Q: The target is a DUF4267 domain-containing protein: MSSFKPVIQGFTPVIGLALVGSGAYGIFKPLNMAHIFGILNAGEPEVLFYPGLAGRNLAAGIAVLSLSYQRQYKPLGTFLLSWMIVGFVDTWICLTNPKVVNTWIHVMNTCILAVVAPGLLDWW

The starting minibinder is: MTKREKVIKAAMELLEKSIKEGNIFNAIIAIMVLFFMIVGNGGSLSDEELDEIEEDLKELLKQ

Modelled complex:
């Protein structure tokens, strides 16, 4: 099924831009991003930690865009495969904490990585 | 039909079948192909690449 490689490779900038966008927005508007994540009752004290999380998304997004620009798709696939841990943990947070919503967003993001990362690594 | 249109048609058929069967993997592939062909850089693909994508979509439809 290698004919899908141009499609998968072309989608990697979308992933990078989503991470950069959410990361940058979470640094400057952390309460708004906490609500998008699903923490609807978060206040300013509760979201003080969120800019650190958002900074990690920004860094990951830059790495994805850089590796995609360099056409380093094998290293990118490895990175995105490991990034699936973020998807699993975020989903676990939503499933184990009744105050957190938007579980479907985290599940869908994880499923996207589960298709893209193995595809970049030639597993399918 | 153009080769681009053939790819889009096959991807739409795969999406419909995948939703009916609950095949999440194939549904994501179909959506990514549709996005790439309609919104993305589908025009950059050669006729050979489009033929290969169409053939692989049809292979997934047979499963």
């Amino acid at each position: 099924m290698s004919s899908f490689k141009p499609v998968i490779q072309g989608f990697t900038p979308v992933i990078g831009l989503a991470l950069v966008g959410s990361g940058a927005y979470g640094i400057f508007k952390p309460l708004n991003m906490a609500h998008i994540f699903g923490i609807l009752n978060a206040g300013e004290p509760e979201v003080l930690f969120y800019p650190g999380l958002a900074g990690r998304n920004l860094a990951a997004g830059i790495a994805v865009l850089s590796l995609s620009y360099q056409r380093q798709y094998k290293p990118l696939g490895t990175f995105l495969l490991s990034w699936m841990i973020v998807g699993f943990v975020d989903t676990w947070i939503c499933l184990t904490n009744p105050k957190v919503v938007n579980t479907w967003i985290h599940v869908m993001n994880t499923c996207i990585l589960a298709v893209v990362a193995p595809g970049l690594l030639d597993w399918w | 039909m153009t080769k681009r249109e053939k790819v889009i048609k096959a991807a739409m058929e795969l999406l419909e079948k995948s939703i009916k069967e609950g095949n999440i993997f194939n549904a994501i592939i179909a959506i990514m192909v549709l996005f790439f062909m309609i919104v993305g850089n589908g025009g950059s693909l050669s006729d050979e690449e489009l033929d290969e994508i169409e053939e692989d979509l049809k292979e997934l439809l047979k499963q």

A: Every structure and every change in binding described here is predicted, not measured.

Q: The first mutant swaps the binder's Ile29 to Thr, Met32 to Phe and Ile53 to Ser. Is the effect on affinity positive, negative, or null?

A: Negative, by prediction. Two nonpolar isoleucines, in helices 2 and 3, become small polar residues, and a flexible methionine becomes a rigid ring. Neither design docks convincingly, so contacts cannot explain the drop.

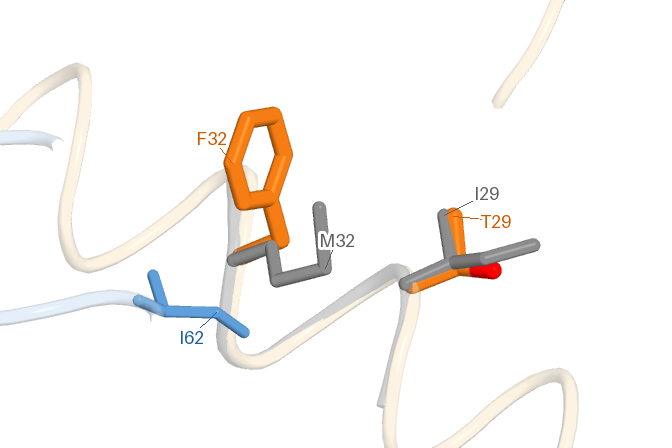
Met32 to Phe and Ile29 to Thr, with the old binder overlaid on the new pose, old side chains in gray, new ones in orange and target Ile62 in blue. Dashes in these pictures mark polar contacts in a single prediction; only those that persist from model to model count as bonds in the text.

Q: Do Phe25 to Tyr, Phe36 to Val and Leu60 to Phe cost us any binding?

A: Yes, predicted binding is lost. Helix 2 gains a hydroxyl and loses a ring, while helix 3 gains a ring. The binder's placement stays uncertain, and no single swap can be blamed.

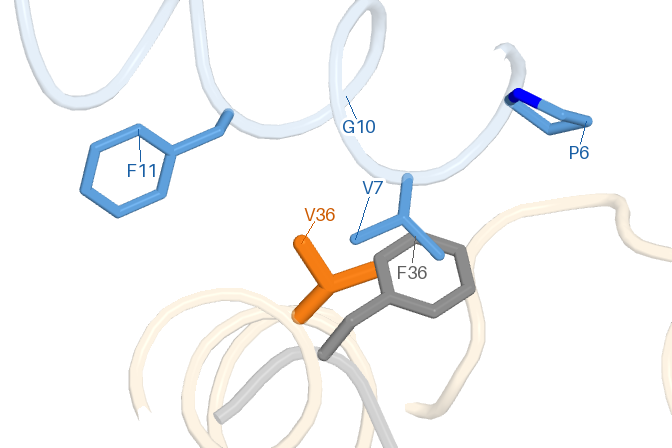
Phe36 to Val, with target Pro6, Val7, Gly10 and Phe11.

Q: Is Leu50 to Lys likely to hurt the interaction?

A: No, it is expected to stay about the same. This helix 3 position seems to tolerate a positive charge, though no reliable binding mode emerges. The swap is not kept.

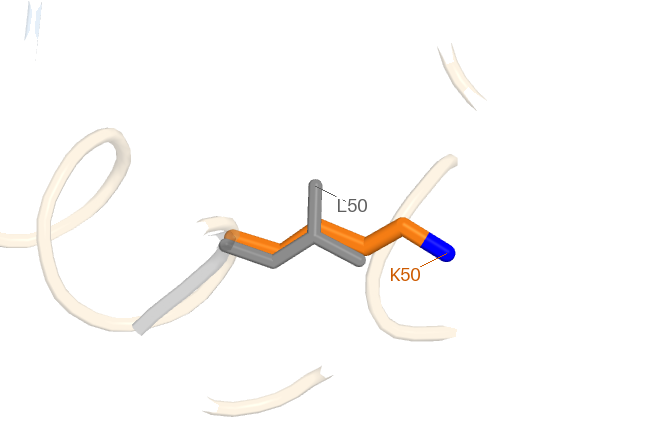
Leu50 to Lys, with no target residue near enough to draw.

Q: If a mutant with Ile28 to Tyr, Phe35 to Ile and Phe36 to Ile were built, would it beat the running best?

A: Probably not; it is predicted to fall short. Helix 2 trades two neighboring rings for branched side chains and gains a ring further back. There are no dependable contacts to say which matters.

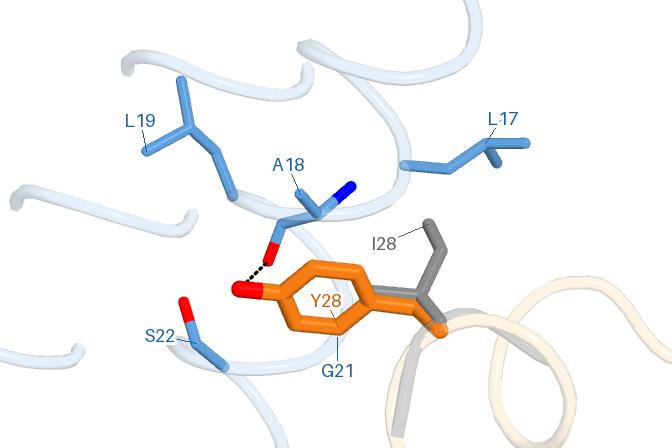
Ile28 to Tyr, old binder overlaid on the new pose, with target Leu17, Ala18, Leu19, Gly21 and Ser22.

Q: Could Phe25 to Trp, Ile28 to Glu and Met32 to Tyr boost affinity?

A: No, they reduce modelled binding. Extra bulk and a negative charge may suit this nonpolar stretch of helix 2 poorly, but the docking is too uncertain to tell.

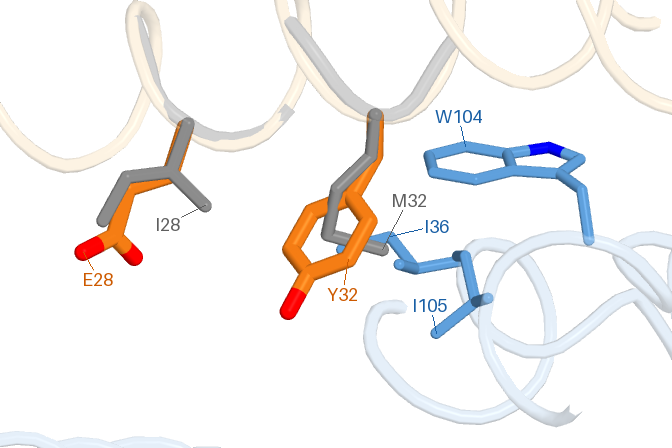
Met32 to Tyr and Ile28 to Glu, old binder overlaid on the new pose, with target Ile36, Trp104 and Ile105.

Q: Does Ile53 to His weaken binding?

A: Yes, it is predicted to. Histidine puts a polar ring in place of a branched hydrocarbon in helix 3. The position may prefer an aliphatic side chain, though no trustworthy contacts show why.

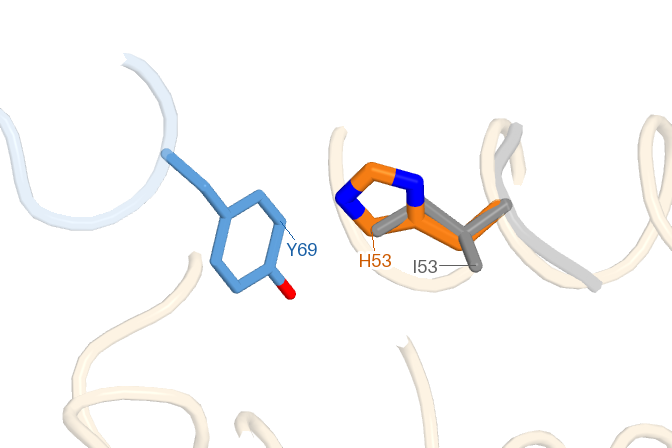
Ile53 to His, old binder overlaid on the new pose, with target Tyr69.

Q: Is the effect of Phe35 to Ile alone positive, negative, or null?

A: Roughly null, as computed. The binder now takes a defined position, but Ile35 in helix 2 only grazes the target's Phe11. The starting design remains the running best.

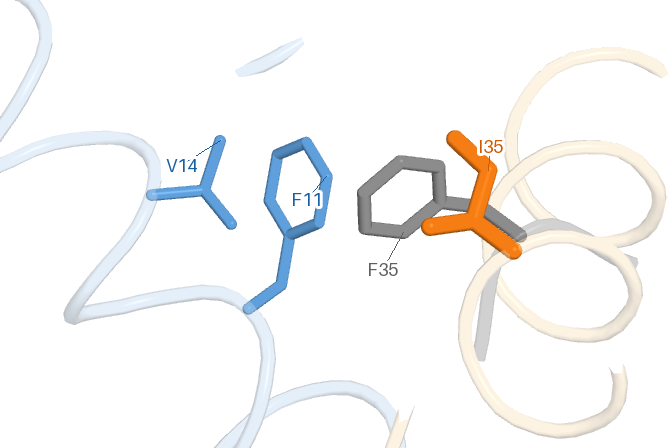
Phe35 to Ile, with target Phe11 and Val14.

Q: Do Ile29 to Leu, Asp56 to Asn and Leu57 to Phe cost us anything?

A: Yes, modelled binding falls. One helix 2 side chain is reshaped, while helix 3 loses a charge and gains a ring. Without a credible complex, the cause is unclear.

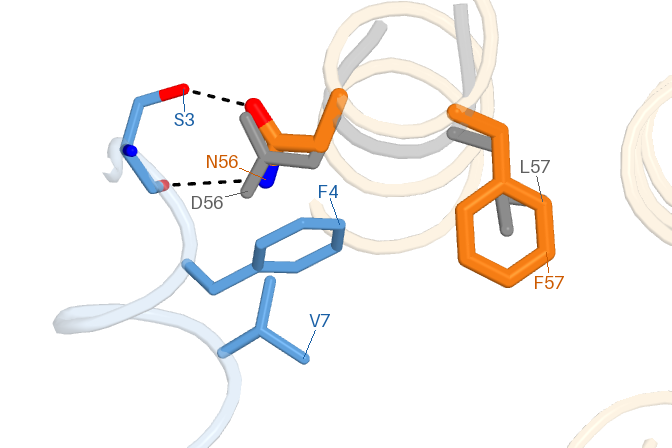
Asp56 to Asn and Leu57 to Phe, old binder overlaid on the new pose, with target Ser3, Phe4 and Val7.

Q: Are Phe25 to His, Ile53 to Phe and Asp56 to Ala likely to hurt?

A: Yes, the prediction is that they do. Position 25 becomes more polar, 53 grows bulkier and 56 loses its carboxylate. The placement is again too doubtful to explain the loss.

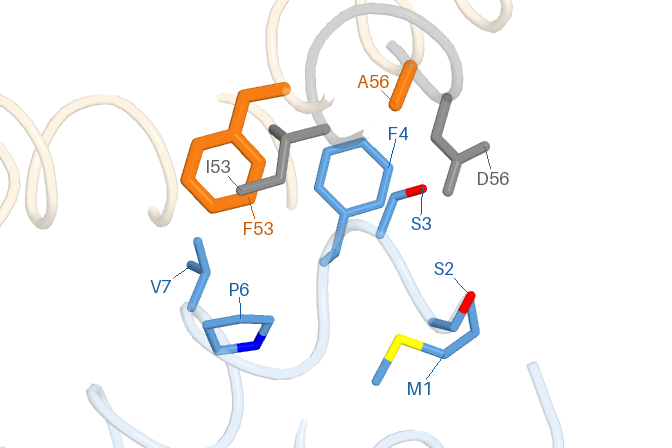
Asp56 to Ala and Ile53 to Phe, with target residues including Ser3, Phe4, Pro6 and Val7.

Q: Would a mutant with only Phe25 to Glu beat the running best?

A: Probably not; it is expected to fall short. Contacts offer no explanation, but mutants with Tyr, Trp or His here also lose ground, albeit alongside other swaps. This helix 2 position may favor a plain nonpolar ring.

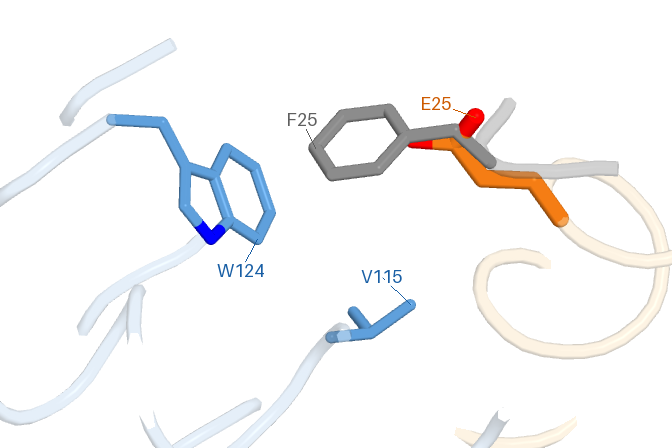
Phe25 to Glu, with target Val115 and Trp124.

Q: Could Met32 to Val, Phe36 to Trp and Glu59 to Leu boost binding?

A: No, they lower predicted binding. In helix 2, position 32 shrinks and 36 grows, while helix 3 loses a charge. The binder finds no clear seat, so the reason stays open.

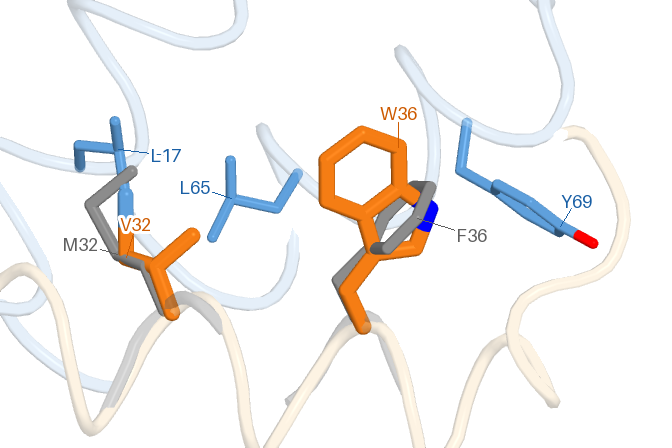
Met32 to Val and Phe36 to Trp, old binder overlaid on the new pose, with target Leu17, Leu65 and Tyr69.

Q: Does Ile29 to Leu alone weaken binding?

A: No, it greatly strengthens predicted binding, and this mutant becomes the running best. The previously unsettled binder now docks with Leu29, in helix 2, against the target's Phe4 and Trp124. Leucine branches one carbon further from the backbone than isoleucine, which may fit those rings better and also favors a helix. The same swap loses when combined with Asp56 to Asn and Leu57 to Phe, suggesting that one or both cancel its benefit.

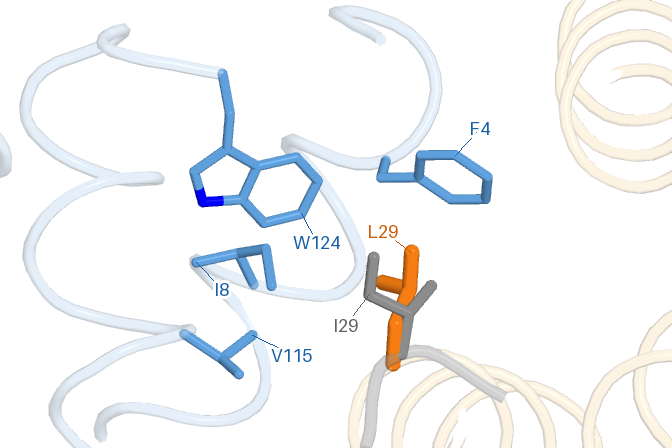
Ile29 to Leu, with target Phe4, Ile8, Val115 and Trp124.

Q: With Leu29 in place, is the effect of Phe36 to Asp positive, negative, or null?

A: About null, by prediction. Phe36 in helix 2 rests against the target's Pro6 and Val7, whereas Asp36 reaches only Val7. The ring seems dispensable, perhaps because it lies at the interface's edge, where a charge can stay in water. The running best is unchanged.

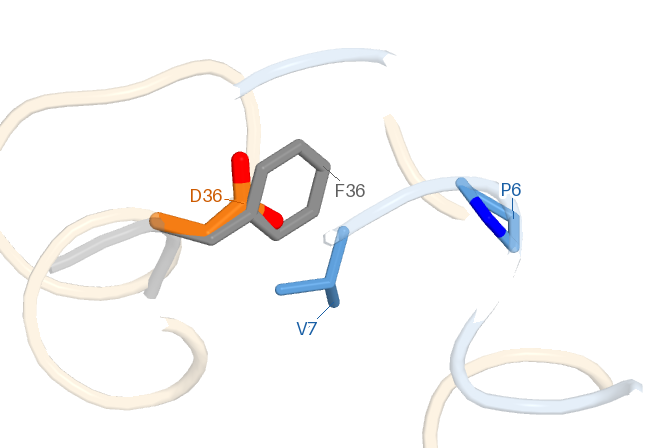
Phe36 to Asp, with target Pro6 and Val7.

Q: Does Gly40 to Arg cost us any binding?

A: No, it gains predicted binding and joins Leu29 in the running best. Gly40 in helix 2 has no lasting contact with the target, while Arg40 hydrogen-bonds to the backbone of the target's Gly10. Glycine leaves its backbone accessible, which plausibly suits a long hydrogen-bond donor.

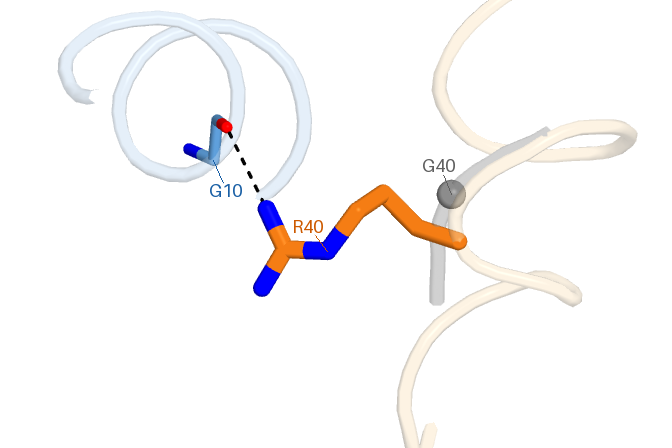
Gly40 to Arg, with target Gly10.

Q: Are Arg4 to Gln, Met32 to Ala and Val33 to Ile likely to hurt the interaction?

A: Yes, the predicted loss is large, and they are dropped. In the running best, Met32 lies against the target's Ile8, Phe11 and Val116, and Val33 against its Phe4 and Val7; Arg4 in helix 1 makes no persistent contact. The mutant no longer docks reliably. Alanine may leave a hollow, or isoleucine may crowd the target, but neither is tested alone.

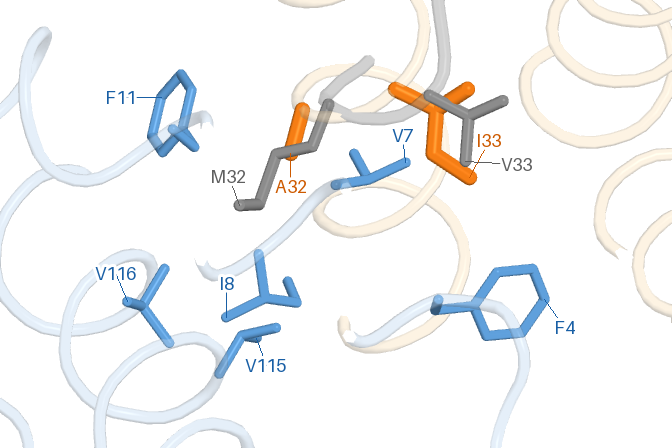
Met32 to Ala and Val33 to Ile, with target Phe4, Val7, Ile8, Phe11, Val115 and Val116.

Q: Would a mutant with Met32 to Ile, Phe36 to Asp and Leu61 to Lys beat the running best?

A: Most likely, yes; modelled binding improves and all three are kept. Ile32 holds on to the target's Ile8 and Phe11 and trades Val116 for Val7. Asp36 again keeps Val7 and gives up Pro6. Position 61 in helix 3 has no stable target contact before or after. Arg40 loses its hydrogen bond and instead leans against the target's Gly10. Since Asp36 alone was neutral earlier, the gain may come from Ile32's fit or Lys61's polarity, but the credit cannot be divided.

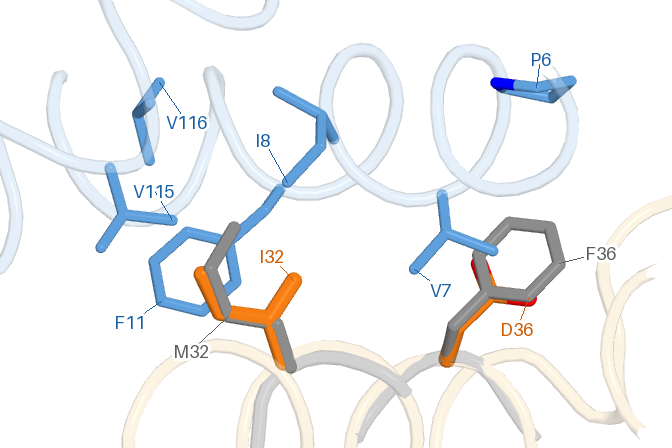
Met32 to Ile and Phe36 to Asp, with target Pro6, Val7, Ile8, Phe11, Val115 and Val116.

Q: Which design is best overall?

A: The one carrying Leu29, Ile32, Asp36, Arg40 and Lys61. It is predicted to bind far better than the start, with a confidently modelled interface: MTKREKVIKAAMELLEKSIKEGNIFNAILAIIVLFDMIVRNGGSLSDEELDEIEEDLKELKKQ

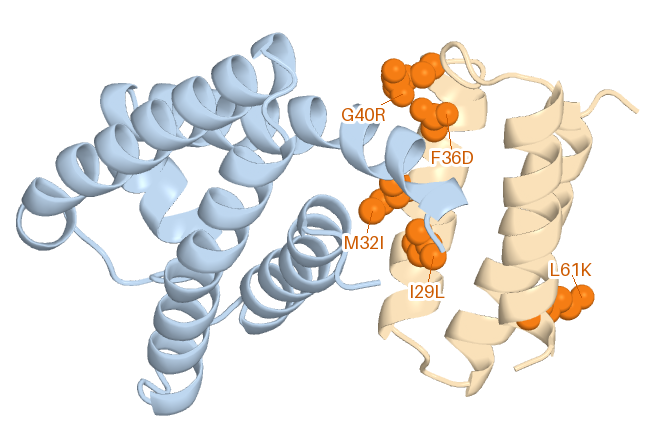
The final complex, with the target in pale blue, the binder in pale orange and side chains that differ from the start as orange spheres.

Q: What does this target want from a binder?

A: The predictions favor a largely nonpolar face on helix 2. The clearest preference is leucine at 29, against the target's Phe4 and Trp124. Nearby, Phe25 meets the target's Val115 and Trp124, Ile28 its Met108, Cys111, Ile112 and Val115, and Val33 its Phe4 and Val7. Position 32 appears to suit a medium-sized nonpolar side chain, Ile or Met. Further along, 36 tolerates aspartate, and arginine is favored over glycine at 40, beside the target's Gly10.

On helix 3, Ile53, Leu57 and Leu60 gather around the target's Phe4, and Asp56 hydrogen-bonds to its Ser3. The predictions argue against Glu at 25 and His at 53. From combined swaps only, they also disfavor Ala32 with Ile33, and Asn56 with Phe57.